# Nanobody swaps against a Cucurbita cysteine proteinase inhibitor

The target was cysteine proteinase inhibitor 5-like from Cucurbita: MKSYSTSLFLVLLLPILAIAQNENQVGSWKPIANVNDPQIQEIGKFAVKENNLESKNSLVYKRVVSGESQVVSGINYRLVIEVKDGSSDAQYQAVVLEKKWEHSKQLVSFTRLT

The starting nanobody, numbered sequentially along the chain, was: AVQLQASGGGFVQPGGSLRLSCAASGFTFDDYAMGWFRQAPGKEREFVSAIRGRGLRTYYADSVKGRFTISRDNSKNTVYLQMNSLRAEDTATYYCAAGRFFSRNSGGYQYWGQGTQVTVSS

This is the structural model for those sequences.
Amino acid sequence: MKSYSTSLFLVLLLPILAIAQNENQVGSWKPIANVNDPQIQEIGKFAVKENNLESKNSLVYKRVVSGESQVVSGINYRLVIEVKDGSSDAQYQAVVLEKKWEHSKQLVSFTRLT
Amino acid sequence: AVQLQASGGGFVQPGGSLRLSCAASGFTFDDYAMGWFRQAPGKEREFVSAIRGRGLRTYYADSVKGRFTISRDNSKNTVYLQMNSLRAEDTATYYCAAGRFFSRNSGGYQYWGQGTQVTVSS
């Protein structure tokens, strides 16, 4: 009996099915468990810096309050960021796309929450 | 309605120059980053250059640094791409794009022009 041919065929099919299933399950937003993670803090700082370069305001980054991530072609981060806006505190929602293989980040949106 | 009107393409010999223009309407031009992308037949659209809406910062793909210069005239709502020392591999349709924020990725831009053809051939 030669049964190992069947096992080899199944092994070759699993990576293809796993890739297809991951693409179908990719795109849901998942909570970020630790927003104090240095990587998440850097995303928040990037968002405020990019917004300041494209706006008249000079916001000062304070912290990430909460956030979600979404796997796409890269990772979308949707963060609630607390900033100093002059003498007042404010919160903004930012969406940042990170593509780690390109070492790139892109600010997608930056919207005041009040 | 938003419109981006790219022009200035054409045929040129290697080593030649062209200047692309993109006239914009329907949004506050000063608040938008402007980008140039290009696509050759059978290839993916690729980043060429971008300029921020505020400030003077400009960005270039490595393949065009030193040869291409992006600029904008906010009084005319127009972005330009000066292309010098053109090569055969620069042959593509060139598209201008507008986005609220700078990006090297085409997905970061909300508005797109129809494109203008640049052909570099002997």
């Amino acid at each position: 009996m030669k049964s190992y041919s069947t096992s080899l065929f199944l092994v070759l099919l699993l990576p293809i099915l796993a890739i297809a299933q991951n693409e179908n399950q990719v795109g849901s937003w998942k909570p970020i468990a630790n927003v104090n993670d240095p990587q998440i803090q850097e995303i928040g700082k990037f968002a405020v810096k990019e917004n300041n370069l494209e706006s008249k305001n000079s916001l000062v980054y304070k912290r990430v309050v909460s956030g979600e991530s979404q796997v796409v072609s890269g990772i979308n981060y949707r963060l609630v960021i607390e900033v100093k806006d002059g003498s007042s505190d404010a919160q903004y929602q930012a969406v940042v796309l990170e593509k780690k293989w390109e070492h790139s980040k892109q600010l997608v949106s930056f919207t005041r929450l009040t | 309605a938003v419109q981006l009107q790219a022009s200035g393409g054409g045929f040129v010999q290697p080593g030649g120059s062209l200047r692309l223009s993109c006239a914009a309407s329907g949004f506050t031009f000063d608040d938008y980053a402007m980008g140039w992308f290009r696509q050759a037949p059978g290839k993916e659209r690729e980043f060429v250059s971008a300029i921020r809406g505020r400030g003077l910062r400009t960005y270039y793909a490595d393949s065009v640094k030193g040869r291409f210069t992006i600029s904008r005239d906010n009084s005319k709502n127009t972005v330009y791409l000066q292309m010098n020392s053109l090569r055969a591999e620069d042959t593509a349709t060139y598209y201008c794009a507008a986005g609220r924020f700078f990006s090297r990725n085409s997905g970061g831009y909300q508005y797109w022009g129809q494109g203008t053809q640049v052909t570099v051939s002997s």

All structures and binding effects here were computed rather than measured, so they may be mistaken.

## CDR1 and the CDR3 aromatic contact

Trial 1 made D31→Y + F101→Y + N105→K in the nanobody and ranked far worse than the starting baseline. F101 in CDR3 had rested against the target's helix residue E54 and its strand from L107 to F110, while the binder's D31 and N105 only grazed the target. The variant could not be placed reliably, and no single swap could be blamed.

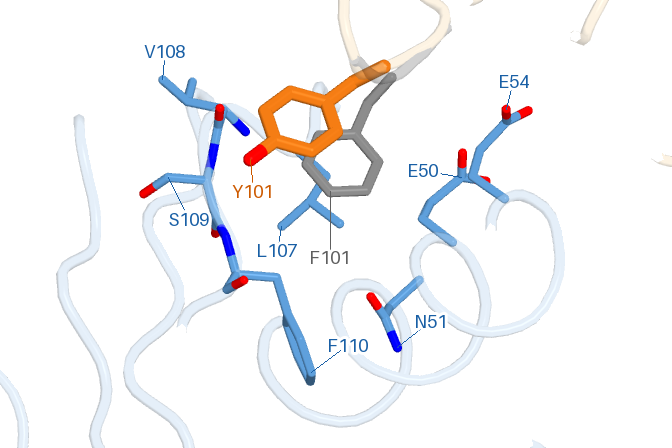
F101→Y is laid onto the earlier pose, with the old side chain gray, the new one orange, and target residues including E54 and L107 to F110 blue. In every panel, a dashed line is a polar contact in that particular model; the description keeps to bonds found in a majority of the models.

Trial 2, Y32→F in CDR1, ranked about level with the baseline and was not kept. The tyrosine had no consistent target contact, and the phenylalanine only brushed target E54, so the hydroxyl seemed to matter little.

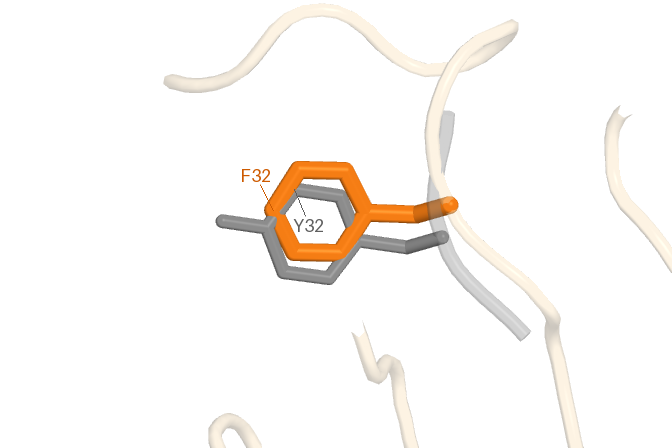
Y32→F is shown with no target residue near enough to draw.

## CDR2 at the target helix

In trial 3, R54→N ranked better and became the baseline. The arginine had lain against target S55 and K56, putting two positive charges close together. Asparagine instead hydrogen-bonded to the backbone of target L53. The gain plausibly came from trading repulsion for a short polar contact.

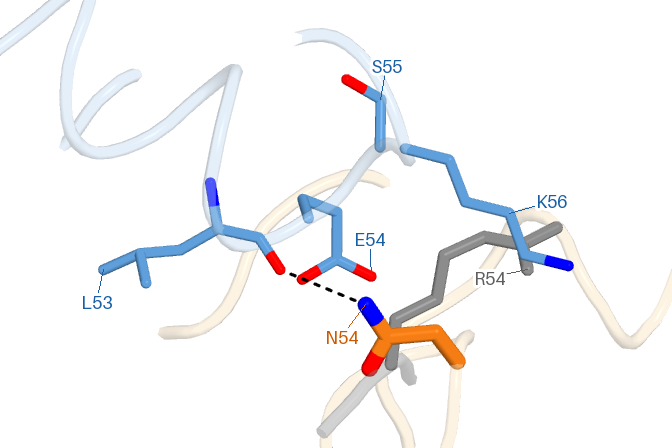
R54→N is shown beside target L53, E54, S55 and K56.

G53→A came out far ahead in the prediction in trial 4 and was carried forward. Alanine kept glycine's backbone hydrogen bond to target E54 and added packing against that residue, while the binder's N54 gained a bond to the backbone of target S55. The methyl group may have filled a small gap and steadied CDR2, since alanine allows fewer backbone conformations than glycine.

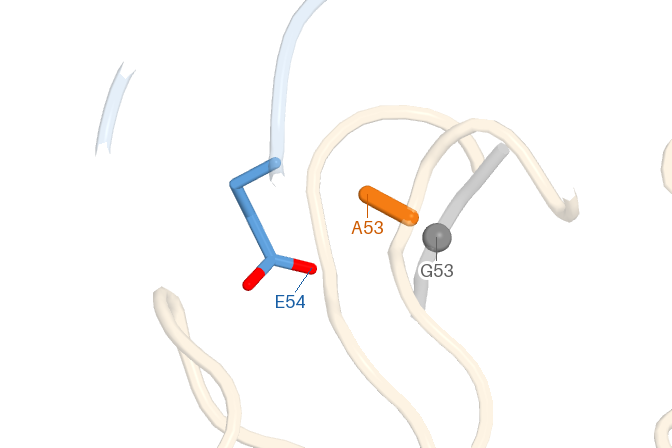
G53→A is shown beside target E54.

Trial 5 tried A53→K, which ranked far worse. Lysine made the same kinds of contact with target E54, but the binder's N54 lost its bond to target S55. That alone hardly explained so large a drop, although a long side chain may have disturbed a spot suited to a methyl group.

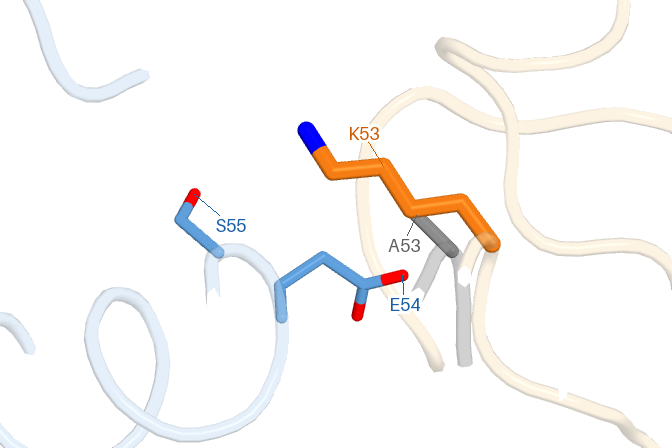
A53→K is shown with target E54 and S55.

## CDR2 and CDR3 across helix and strand

Trial 6 combined N54→E + F101→I + G108→F and came out far behind the baseline. The swaps replaced a hydrogen-bonding asparagine, exchanged the broadly packed ring for a branched chain, and added bulk where glycine had skimmed target Q106. No dependable pose emerged to show which mattered most.

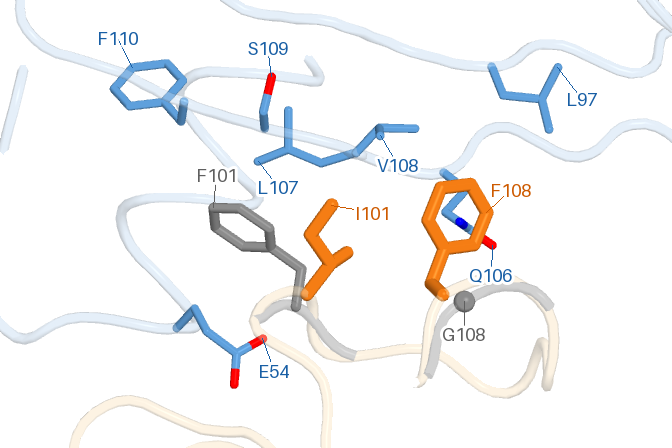
F101→I and G108→F are laid onto the earlier pose near target E54, L97 and Q106 to F110.

With R57→G + R100→P + G108→K, trial 7 ranked far worse. The binder's R57 had leaned on target L53, while R100 and G108 had only marginal contacts. Glycine removed that side chain and proline could have bent CDR3, but the modelled complex was too uncertain to confirm either as the cause.

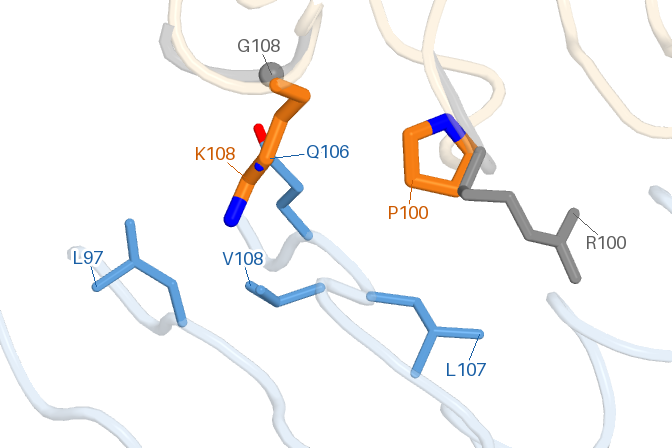
R100→P and G108→K are laid onto the earlier pose near target L97 and Q106 to V108.

Trial 8, N54→S + G99→V + G108→V, came out ahead, and all three swaps entered the baseline. Serine kept the bond to the backbone of target L53 and lost the one to S55, but added a backbone-to-backbone bond with target E54 and packing against K56. The binder's V108 settled against target Q106, whereas position 99 still had no steady contact.

Nearby, the backbones of the binder's F101 and F102 gained hydrogen bonds to target Q106, and its S103 stopped packing there. Replacing two glycines may have firmed up CDR3, but the credit could not be divided among the swaps.

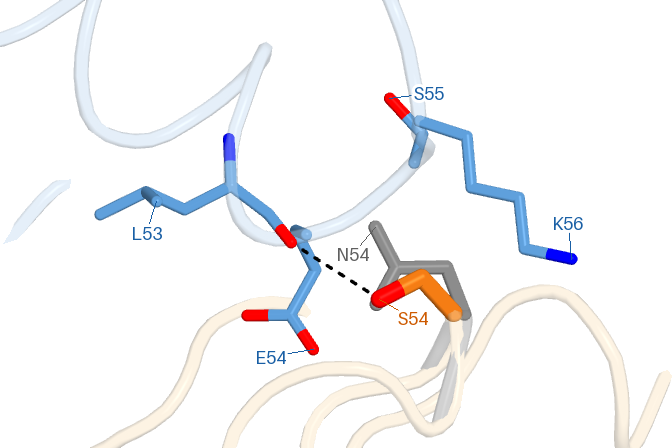
N54→S is shown beside target L53 to K56, with the old binder laid onto the new pose.

## CDR3 along the target strand

R100→H + N105→Y + S106→V ranked far worse in trial 9. Of the three original residues, only R100 had even a light contact, with target E54. The variant had no trustworthy pose, and the old contacts did not explain the loss.

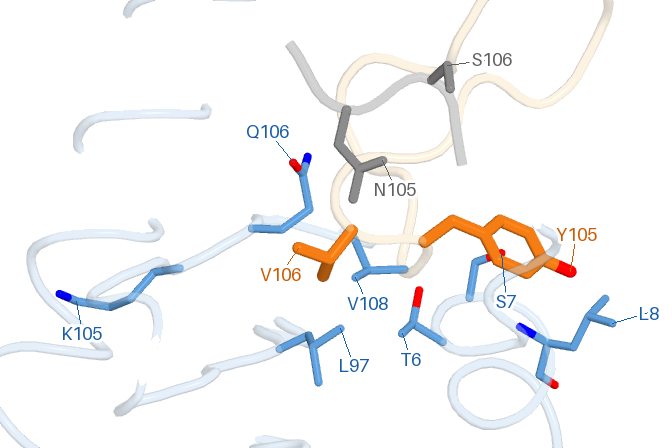
N105→Y and S106→V are laid onto the earlier pose near target residues including T6 to L8, K105 and Q106.

Trial 10 made F102→S and fell far behind in the prediction. The phenylalanine's backbone had bonded to target E54 and Q106. Serine kept the first bond and added another to E54, but lost the one to Q106, and the binder's F101 lost contact with target N51. The ring probably helped hold the loop in shape, a role that an extra hydrogen bond could not replace.

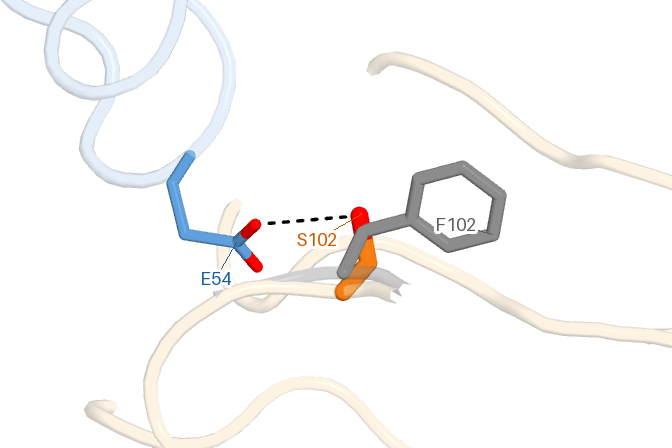
F102→S is shown beside target E54.

In trial 11, A33→Y + F101→Y + S103→L ranked far worse. The swaps enlarged a CDR1 residue at the edge of target E54, altered the main packing ring, and removed the serine hydroxyl that had bonded to target Q106. With no reliable placement of the variant, any of them could have contributed.

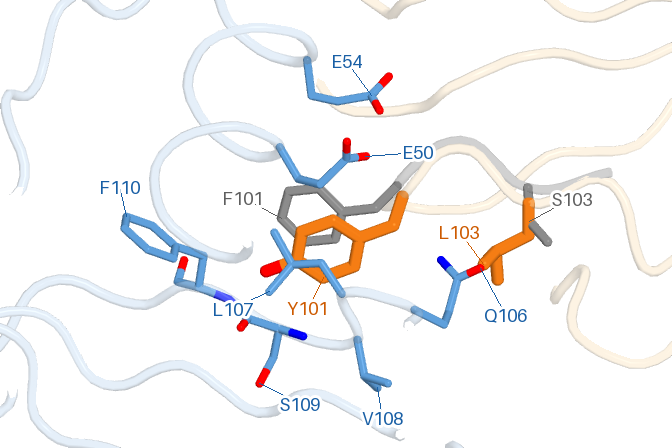
F101→Y and S103→L are laid onto the earlier pose near target E50, E54 and Q106 to F110.

Trial 12 tested F101→Y alone, and it ranked worse. Tyrosine retained the backbone bond to target Q106 and most of the packing, but no longer touched target N51 or F110. Its hydroxyl seemed a poor fit for this partly hydrophobic space between helix and strand. The drop was smaller than in trials 1 and 11, suggesting that the accompanying swaps had also done harm.

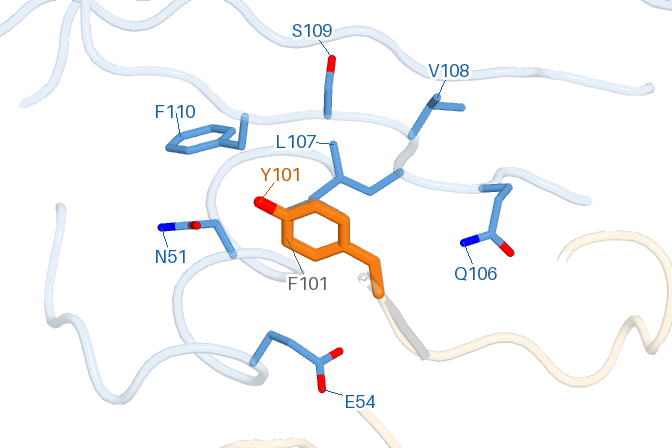
F101→Y is shown among target N51, E54 and Q106 to F110.

S106→R left the ranking essentially unchanged in trial 13, so the baseline stood. Neither side chain held a steady target contact, which may be why the added size and charge were tolerated.

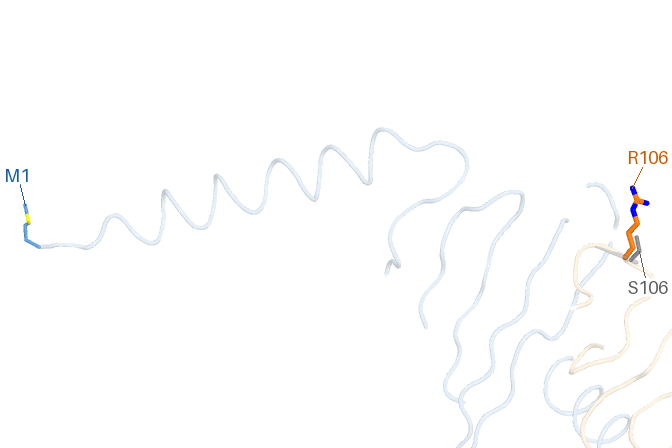
S106→R is shown with target M1.

Trial 14, F101→N, came out far behind. Of the ring's packing partners, asparagine kept only target L107. The pose shifted, and binder positions 101 and 102 both lost their backbone bonds to target Q106. A small polar amide apparently could not replace the broad nonpolar surface that seated the loop.

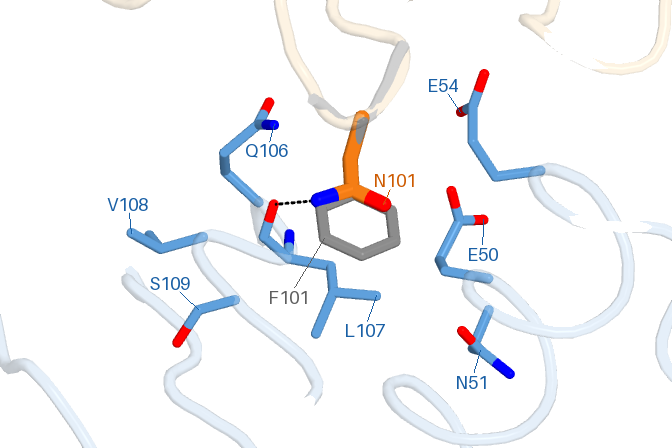
F101→N is shown among target E50, N51, E54 and Q106 to S109.

## The acidic helix face and the CDR3 rim

In trial 15, R52→W in CDR2 ranked far worse. Arginine had formed salt bridges with target E50 and E54 while lying against L53 and E54. The variant gave no credible pose, plausibly because a rigid, neutral indole could not pair with those carboxylates.

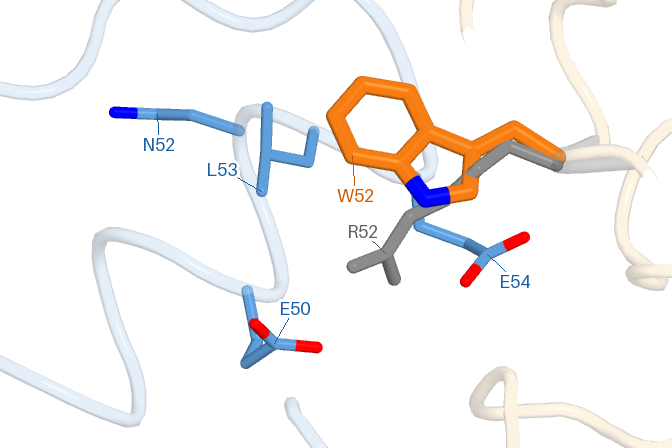
R52→W is laid onto the earlier pose near target E50, N52, L53 and E54.

Trial 16 made N105→G in CDR3, which roughly tied with the baseline and was not adopted. Neither residue engaged the target consistently, so the side chain appeared dispensable.

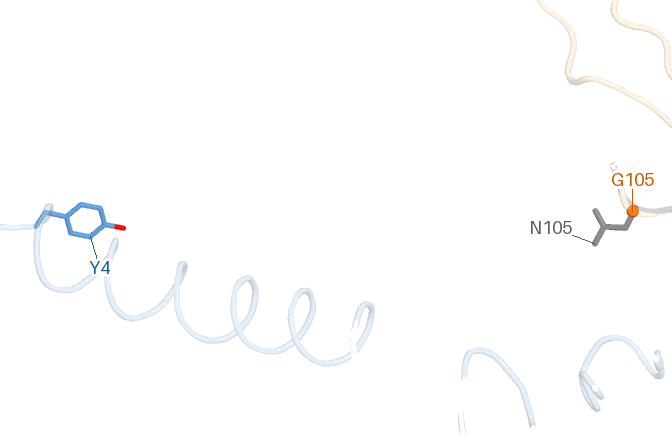
N105→G is shown with target Y4.

## The whole interface

The best design came from trial 8. It carried G53→A + R54→S + G99→V + G108→V relative to the start, ranked far better than it, and had a confidently predicted interface.

Its sequence was: AVQLQASGGGFVQPGGSLRLSCAASGFTFDDYAMGWFRQAPGKEREFVSAIRASGLRTYYADSVKGRFTISRDNSKNTVYLQMNSLRAEDTATYYCAAVRFFSRNSGVYQYWGQGTQVTVSS

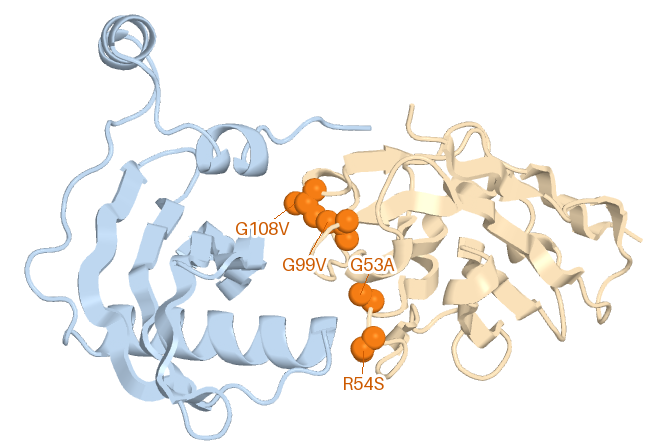
The final complex is shown with the target pale blue, the binder pale orange, and side chains that differ from the start as orange spheres.

The predictions favored a binder that held both the target's helix and its neighboring strand. In CDR2, that meant arginine at 52 facing target E50 and E54, alanine rather than glycine or lysine at 53, and a small neutral polar residue at 54 to bond with the target backbone. The binder's L56 and R57 added packing against target K56 and L53, respectively.

In CDR3, the predictions favored phenylalanine at 101 to span helix and strand, and another at 102, probably to support the loop. Their backbones, together with the binder's S103 and V108, engaged target Q106, although the valine was never tested alone. Binder positions 105 and 106 each tolerated a single swap. The changes to avoid were a positive charge at 54 beside target K56, a long side chain at 53, loss of the arginine at 52, and more polar replacements for either phenylalanine, even tyrosine at 101.